Designing a minibinder for bis(5'-adenosyl)-triphosphatase

How can a small helical protein fit a surface where charged side chains, nonpolar patches and exposed backbone lie side by side? That is the problem posed by this site on bis(5'-adenosyl)-triphosphatase from Amniota. Covering nonpolar groups is generally favorable, but polar groups covered along with them need partners to replace the water they lose.

Target sequence: MSFRFGQHLIKPSVVFLKTELSFALVNRKPVVPGHVLVCPLRPVERFRDLRPDEVADLFQVTQRVGTVVEKHFHGTSLTFSMQDGPEAGQTVKHVHVHVLPRKAGDFHRNDSIYEKLQKHDKEEEDSPVSWRSEEEMAEEAAALRVYFQ

Starting binder sequence: SNLTPAQRAKLAELRARLAERRAKLQSVRARIEAAGPSMTKAQKEAFEDELVKIYAQAFDVALEGERAGLDEVLEPEEERLDREITELIEYLQQ

The predicted pose of the binder on its target:
Amino acid sequence: MSFRFGQHLIKPSVVFLKTELSFALVNRKPVVPGHVLVCPLRPVERFRDLRPDEVADLFQVTQRVGTVVEKHFHGTSLTFSMQDGPEAGQTVKHVHVHVLPRKAGDFHRNDSIYEKLQKHDKEEEDSPVSWRSEEEMAEEAAALRVYFQ
Amino acid sequence: SNLTPAQRAKLAELRARLAERRAKLQSVRARIEAAGPSMTKAQKEAFEDELVKIYAQAFDVALEGERAGLDEVLEPEEERLDREITELIEYLQQ
């Protein structure tokens, strides 16, 4: 166990991409198939406190990850979301970009994804029993790693 | 403890790399302590940059260990290093 995401310790087995400044991991409770996270290595709470090279690397990694999950999960669009600060719904005090592959008809209103993301962060803290297994997460991370070889 | 010869060689390599990262961390910690609570913003940022590099290198060891089936054996050393690095980064952010 070697990675911190807020108060959570993340196993290497769920990480599918790492650079010198950022890492990407699969989600315990994906809102849609292929919902993943991209985070800076440094445990920074607010986006404004990232350094210029960290911002650049974060969004370069986000772009690469978006292309891969859209392809792998047969999406036709992407949602990228960052909740920065408590009034925006940030409950994990570590900058993270949600990456969600989207398909026609996955929600009847596009704004519903925002409401699901707010619930997603809260539910991650509330109930370990409702989370995907470590084995399921590790299998997904292994499948995604193939695209970055 | 029934590691293959290849796993034993890899474990020795990864432990040596962790020991090197820990030595660098102790050097940075000593310099942070010597600078004291009156550090400038520029000093804090420079120390954070050093700590992030150490963290990224420790992260590489953890990923290689997972691939080699050595994650459980290395976990205590990796967790101690992770905790020490992240605690120092959090201290510098105050």

All structures and binding effects described here are inferred by computation, not observed in experiments.

The binder meets the target mainly through helix 2, with helix 3 alongside. Every mutation is in the binder, and each design is made from and compared with the running best, which at first is the starting sequence.

What happens with D49->V in helix 2 and E79->A in helix 3? The pair is predicted to be harmful. D49 forms a salt bridge with target R51, whereas valine only rests against target R42 and R51, and A79 loses the glutamate's contact with target M1. The binder shifts, and its E48 also loses a bridge to R51, though binder K41 gains one to target D49. Lost charge pairing at R51 may explain the setback.

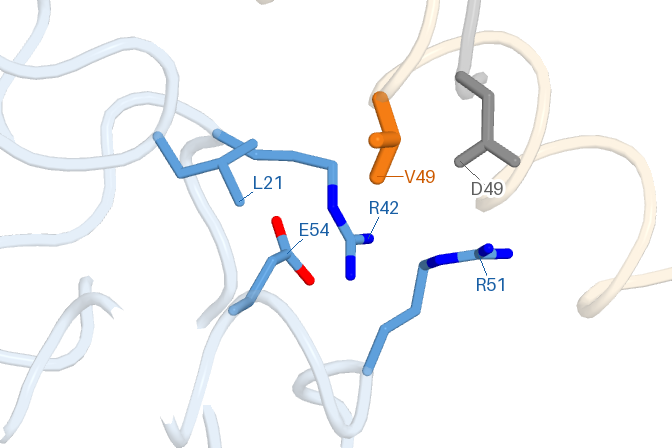
D49->V beside target L21, R42, R51 and E54, with the old side chain gray, the new one orange and target residues blue. Each close-up shows one of several predicted models, with close polar atoms joined by dashes; the text follows the consensus of the predictions, so the two can differ.

How does Q93->I, near the end of helix 3, fare? It is predicted to be very harmful. The glutamine only grazes target R42, P43 and V44, yet with isoleucine the binder cannot be placed reliably. Such light contacts do not explain so large an effect.

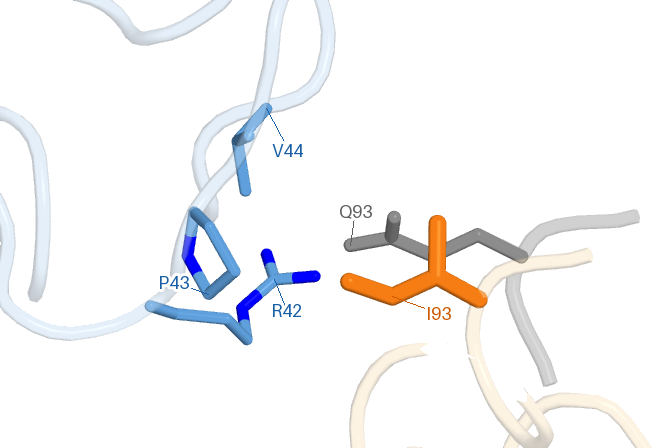
Q93->I next to target R42, P43 and V44.

What does D60->L do in helix 2? The predicted effect is strongly harmful. D60 lies near the like charge of target E20, but it also forms a salt bridge with target K18. Leucine removes repulsion and attraction together, and no dependable pose remains, suggesting that the attraction matters more.

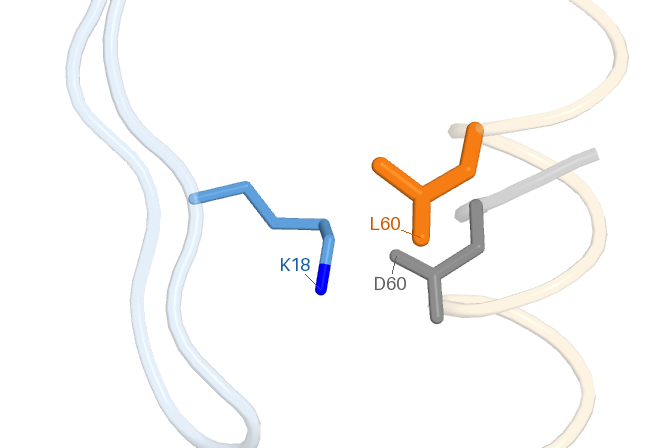
D60->L shown with target K18.

What about E48->Q with L63->F, both in helix 2? Together they are predicted to be very harmful, leaving the binder's placement uncertain. E48 pairs with target R42 and R51, while L63 nestles among target F3, P12, V15 and K18. Glutamine lacks the charge and phenylalanine may be too bulky, so either could be responsible.

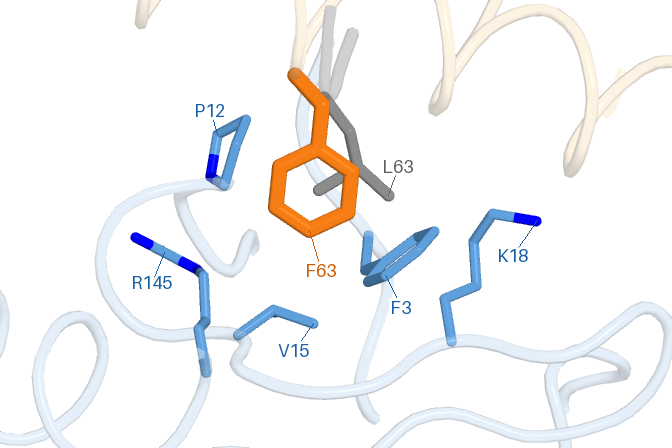
L63->F among target F3, P12, V15, K18 and R145.

And if E48->Q comes with A56->D, also in helix 2? This too is predicted to be highly harmful. Q48 hydrogen-bonds to target R42, but the salt bridges to target R42 and R51 are gone. A56 touches target E20 and makes a backbone hydrogen bond with target K18. Aspartate forms a salt bridge with K18 and reaches target L41, but sets a negative charge beside E20. The new contacts apparently cannot offset the lost pairing and added repulsion.

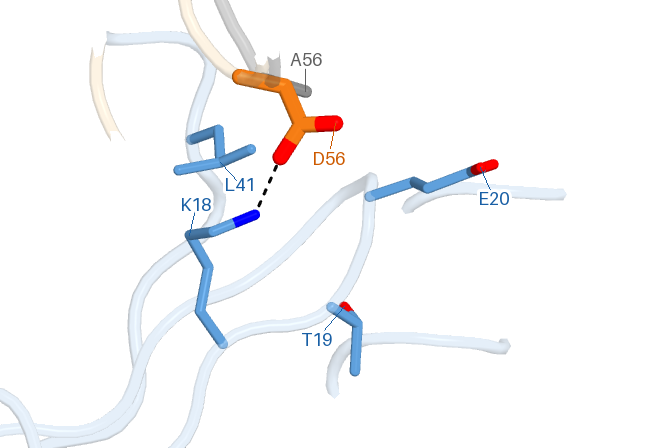
A56->D beside target K18, T19, E20 and L41.

What follows from Y55->F and F59->V in the middle of helix 2? The combination is predicted to be severely harmful, and no convincing complex emerges. Y55 hydrogen-bonds to the backbone of target S2 and R4, and phenylalanine has no hydroxyl for that job. F59 covers target F3, V15, K18, F23 and L41, a patch that a short, branched valine may fill poorly.

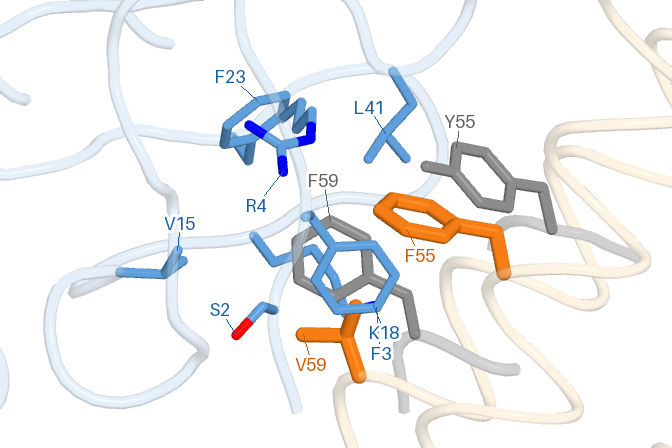
Y55->F and F59->V with target S2, F3, R4, V15, K18, F23 and L41.

How does helix 3 respond to E75->G and I89->D? These mutations are predicted to be very harmful. E75 lies against target M1 and I89 against target P43, and without them the pose is unreliable. Glycine may loosen the helix, and aspartate is probably a poor neighbor for the nonpolar proline ring.

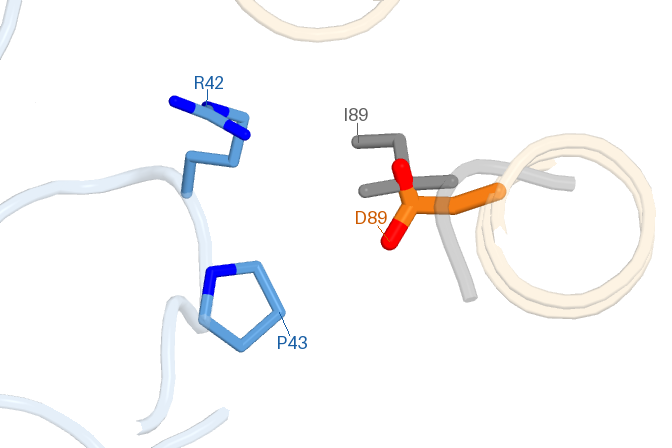
I89->D near target R42 and P43.

What comes of F59->Y in helix 2 with E84->V in helix 3? A strongly harmful effect is predicted, with no trustworthy placement. E84 has no lasting contact with the target, so suspicion falls on the hydroxyl added where F59 meets target F3, V15, F23 and L41. Valine could also weaken helix 3, however.

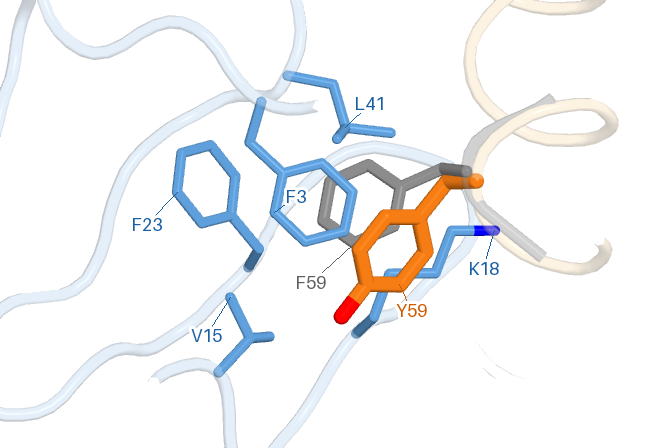
F59->Y laid onto the earlier design's pose, among target F3, V15, K18, F23 and L41.

Do E48->D and A56->H change things? They are predicted to be very harmful, and the binding mode becomes unclear. Aspartate keeps the charge of E48 but has less reach toward target R42 and R51. Histidine may crowd the spot where A56 sits close to target K18 and E20.

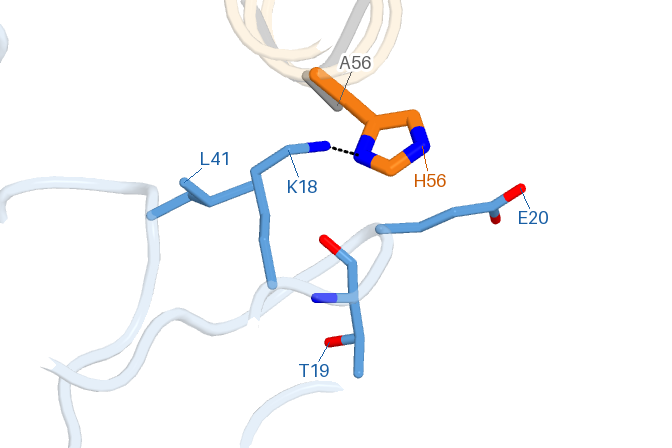
A56->H alongside target K18, T19, E20 and L41.

What if the end of helix 3 takes Q93->W? Tryptophan is predicted to be highly harmful. The glutamine's faint contact with target R42, P43 and V44 gives way to an uncertain pose. Since isoleucine fares similarly, this position may prefer a polar side chain, though the contacts do not show why.

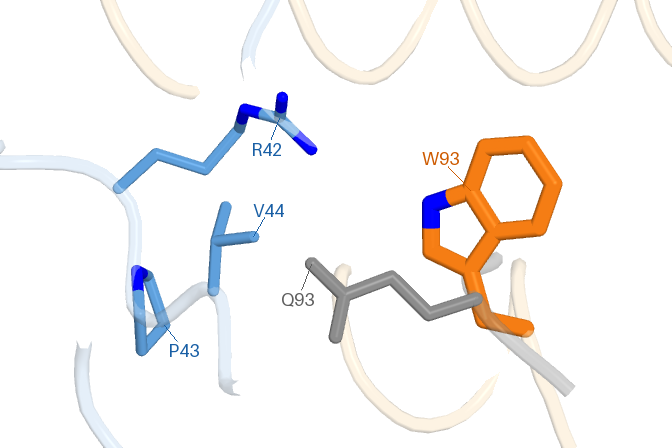
Q93->W laid onto the earlier design's pose, beside target R42, P43 and V44.

How does the pairing of D49->E and Y55->F turn out? Though chemically modest, it is predicted to be very harmful. E49 merely brushes target R51, where D49 forms a salt bridge, and binder E48 loses its bridge to R51 too. F55 leans on target M1 and F3 without the tyrosine's hydrogen bonds. Keeping a charge or a ring seems insufficient when specific polar contacts are lost.

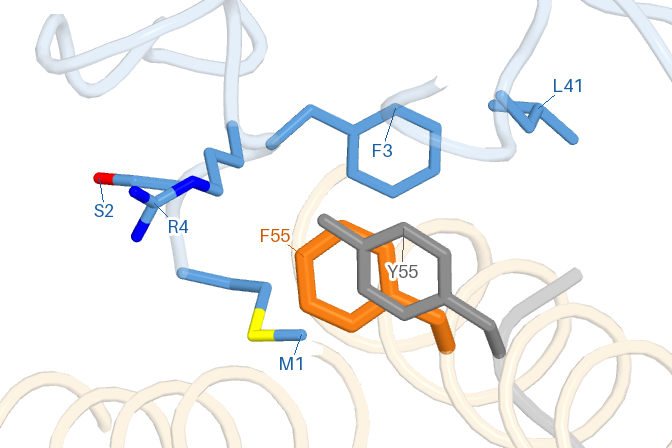
Y55->F with target M1, S2, F3, R4 and L41.

What is the effect of F59->L and E66->Y in helix 2? The pair is predicted to be helpful, and this design becomes the running best. L59 keeps contact with target F3 and K18, trading target V15, F23 and L41 for M1, which binder A58 now also touches. Y66 meets target P12 and S13 as the glutamate does, but its ring may suit proline better. The gain comes even though binder E48 loses its bridge to target R51, and neither mutation can be credited alone.

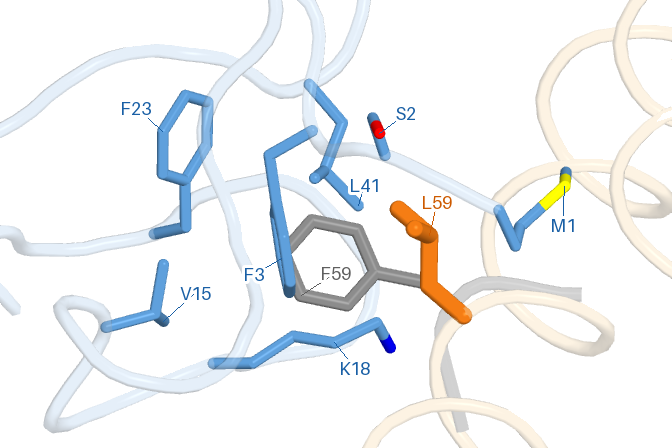
F59->L amid target M1, S2, F3, V15, K18, F23 and L41.

With L59 and Y66 carried forward, what do A62->M in helix 2 and D82->Y in helix 3 do? They are predicted to be severely harmful. Both original residues sit against target M1, and the new design finds no reliable pose. Larger side chains may leave too little room for the target's N-terminus.

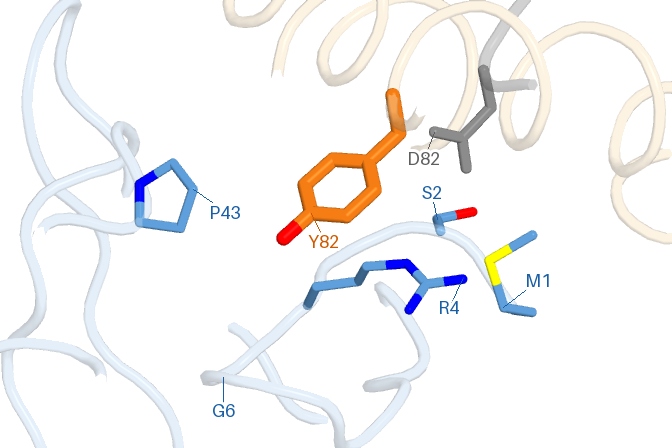
D82->Y near target M1, S2, R4, G6 and P43.

Where do D49->Q and A58->W in helix 2 lead? The result is predicted to be harmful. Tryptophan touches target M1 as alanine does, while binder L59 leaves M1 and picks up target L41. Q49 still lies against target R51 but cannot form a salt bridge. The lost charge or the rearranged packing could account for the decline.

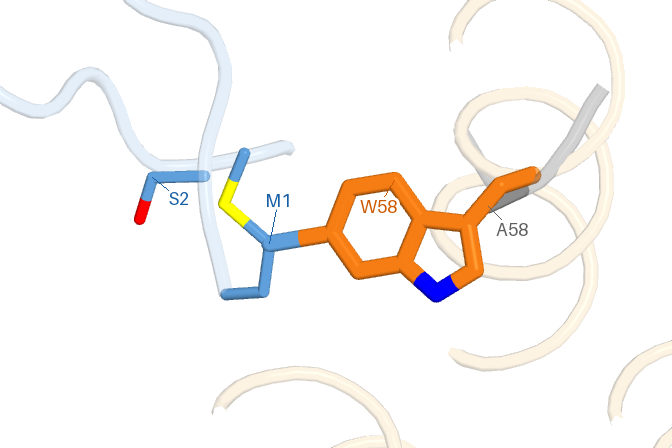
A58->W next to target M1 and S2.

What happens when Y55->F accompanies A56->K? This design is predicted to be very harmful to binding, with no well-defined complex. The hydroxyl that bonds to the backbone of target S2 and R4 is missing again, and a long, positive side chain replaces alanine beside target K18, inviting crowding and repulsion.

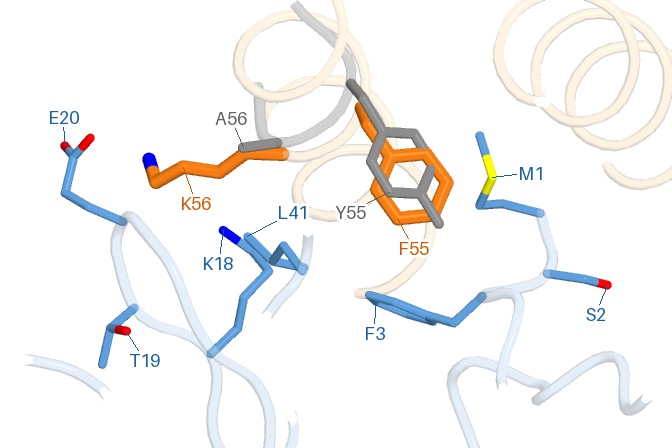
Y55->F and A56->K with target M1, S2, F3, K18, T19, E20 and L41.

How does I89->F fare in helix 3? It is predicted to be helpful and joins the running best. In the design with L59 and Y66, I89 makes no persistent target contact, whereas phenylalanine lies against target R42 and P43, probably thanks to its longer reach and flat face. Binder E48 regains its salt bridge with target R51, binder E45 touches R51 again, and binder Y55 meets target L41.

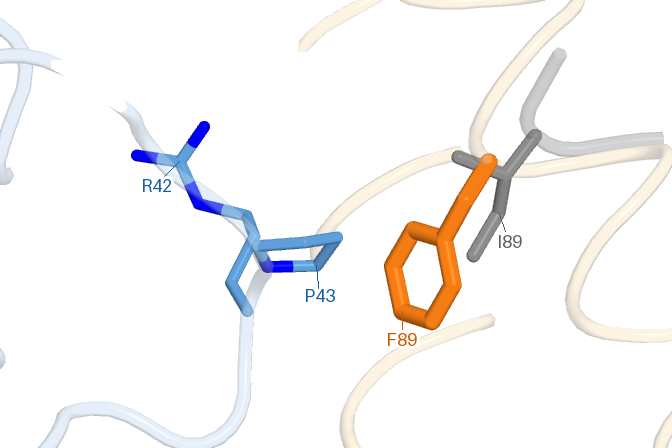
I89->F beside target R42 and P43.

What about R67->E in helix 2 together with F89->K? These mutations are predicted to be harmful. R67 sits near the like charge of target R145, but glutamate hardly reaches that arginine. K89 only skims target P43, giving up the ring's packing, and binder E48 loses its bridges to target R42 and R51. Those losses seem to outweigh any relief from repulsion.

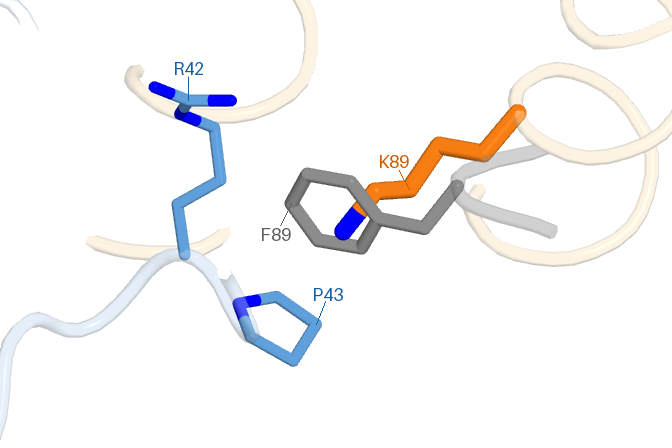
F89->K shown with target R42 and P43.

The best design overall carries F59->L, E66->Y and I89->F. Together they are predicted to be very helpful relative to the start, and the interface is modelled with confidence.

Final binder sequence: SNLTPAQRAKLAELRARLAERRAKLQSVRARIEAAGPSMTKAQKEAFEDELVKIYAQALDVALEGYRAGLDEVLEPEEERLDREITELFEYLQQ

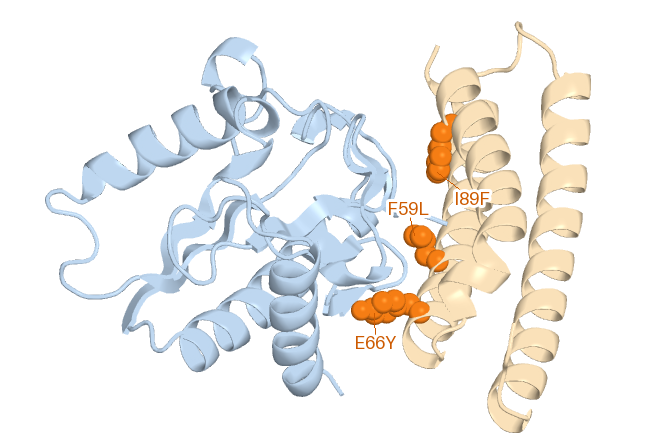
The whole final complex, with the target pale blue, the binder pale orange and the side chains from F59->L, E66->Y and I89->F as orange spheres.

So what does this target want from a binder? Along helix 2, the predictions favor well-placed acids: E48 facing target R42 and R51, D49 facing R51, and D60 facing target K18. They also favor tyrosine at binder position 55, bonded to the backbone of target S2 and R4. For packing, they favor leucines at 59 and 63 around target F3, tyrosine at 66 over target P12 and S13, and phenylalanine at 89 against target R42 and P43.

The predictions argue against neutralizing or resizing those acids, dropping the hydroxyl at 55, or enlarging the binder's alanines at 56, 58 and 62. They also disfavor valine or tyrosine at 59, a charge at 89, and a large nonpolar residue in place of Q93. Only binder positions 60, 89 and 93 are tested by single mutations, so the preferences elsewhere are more tentative.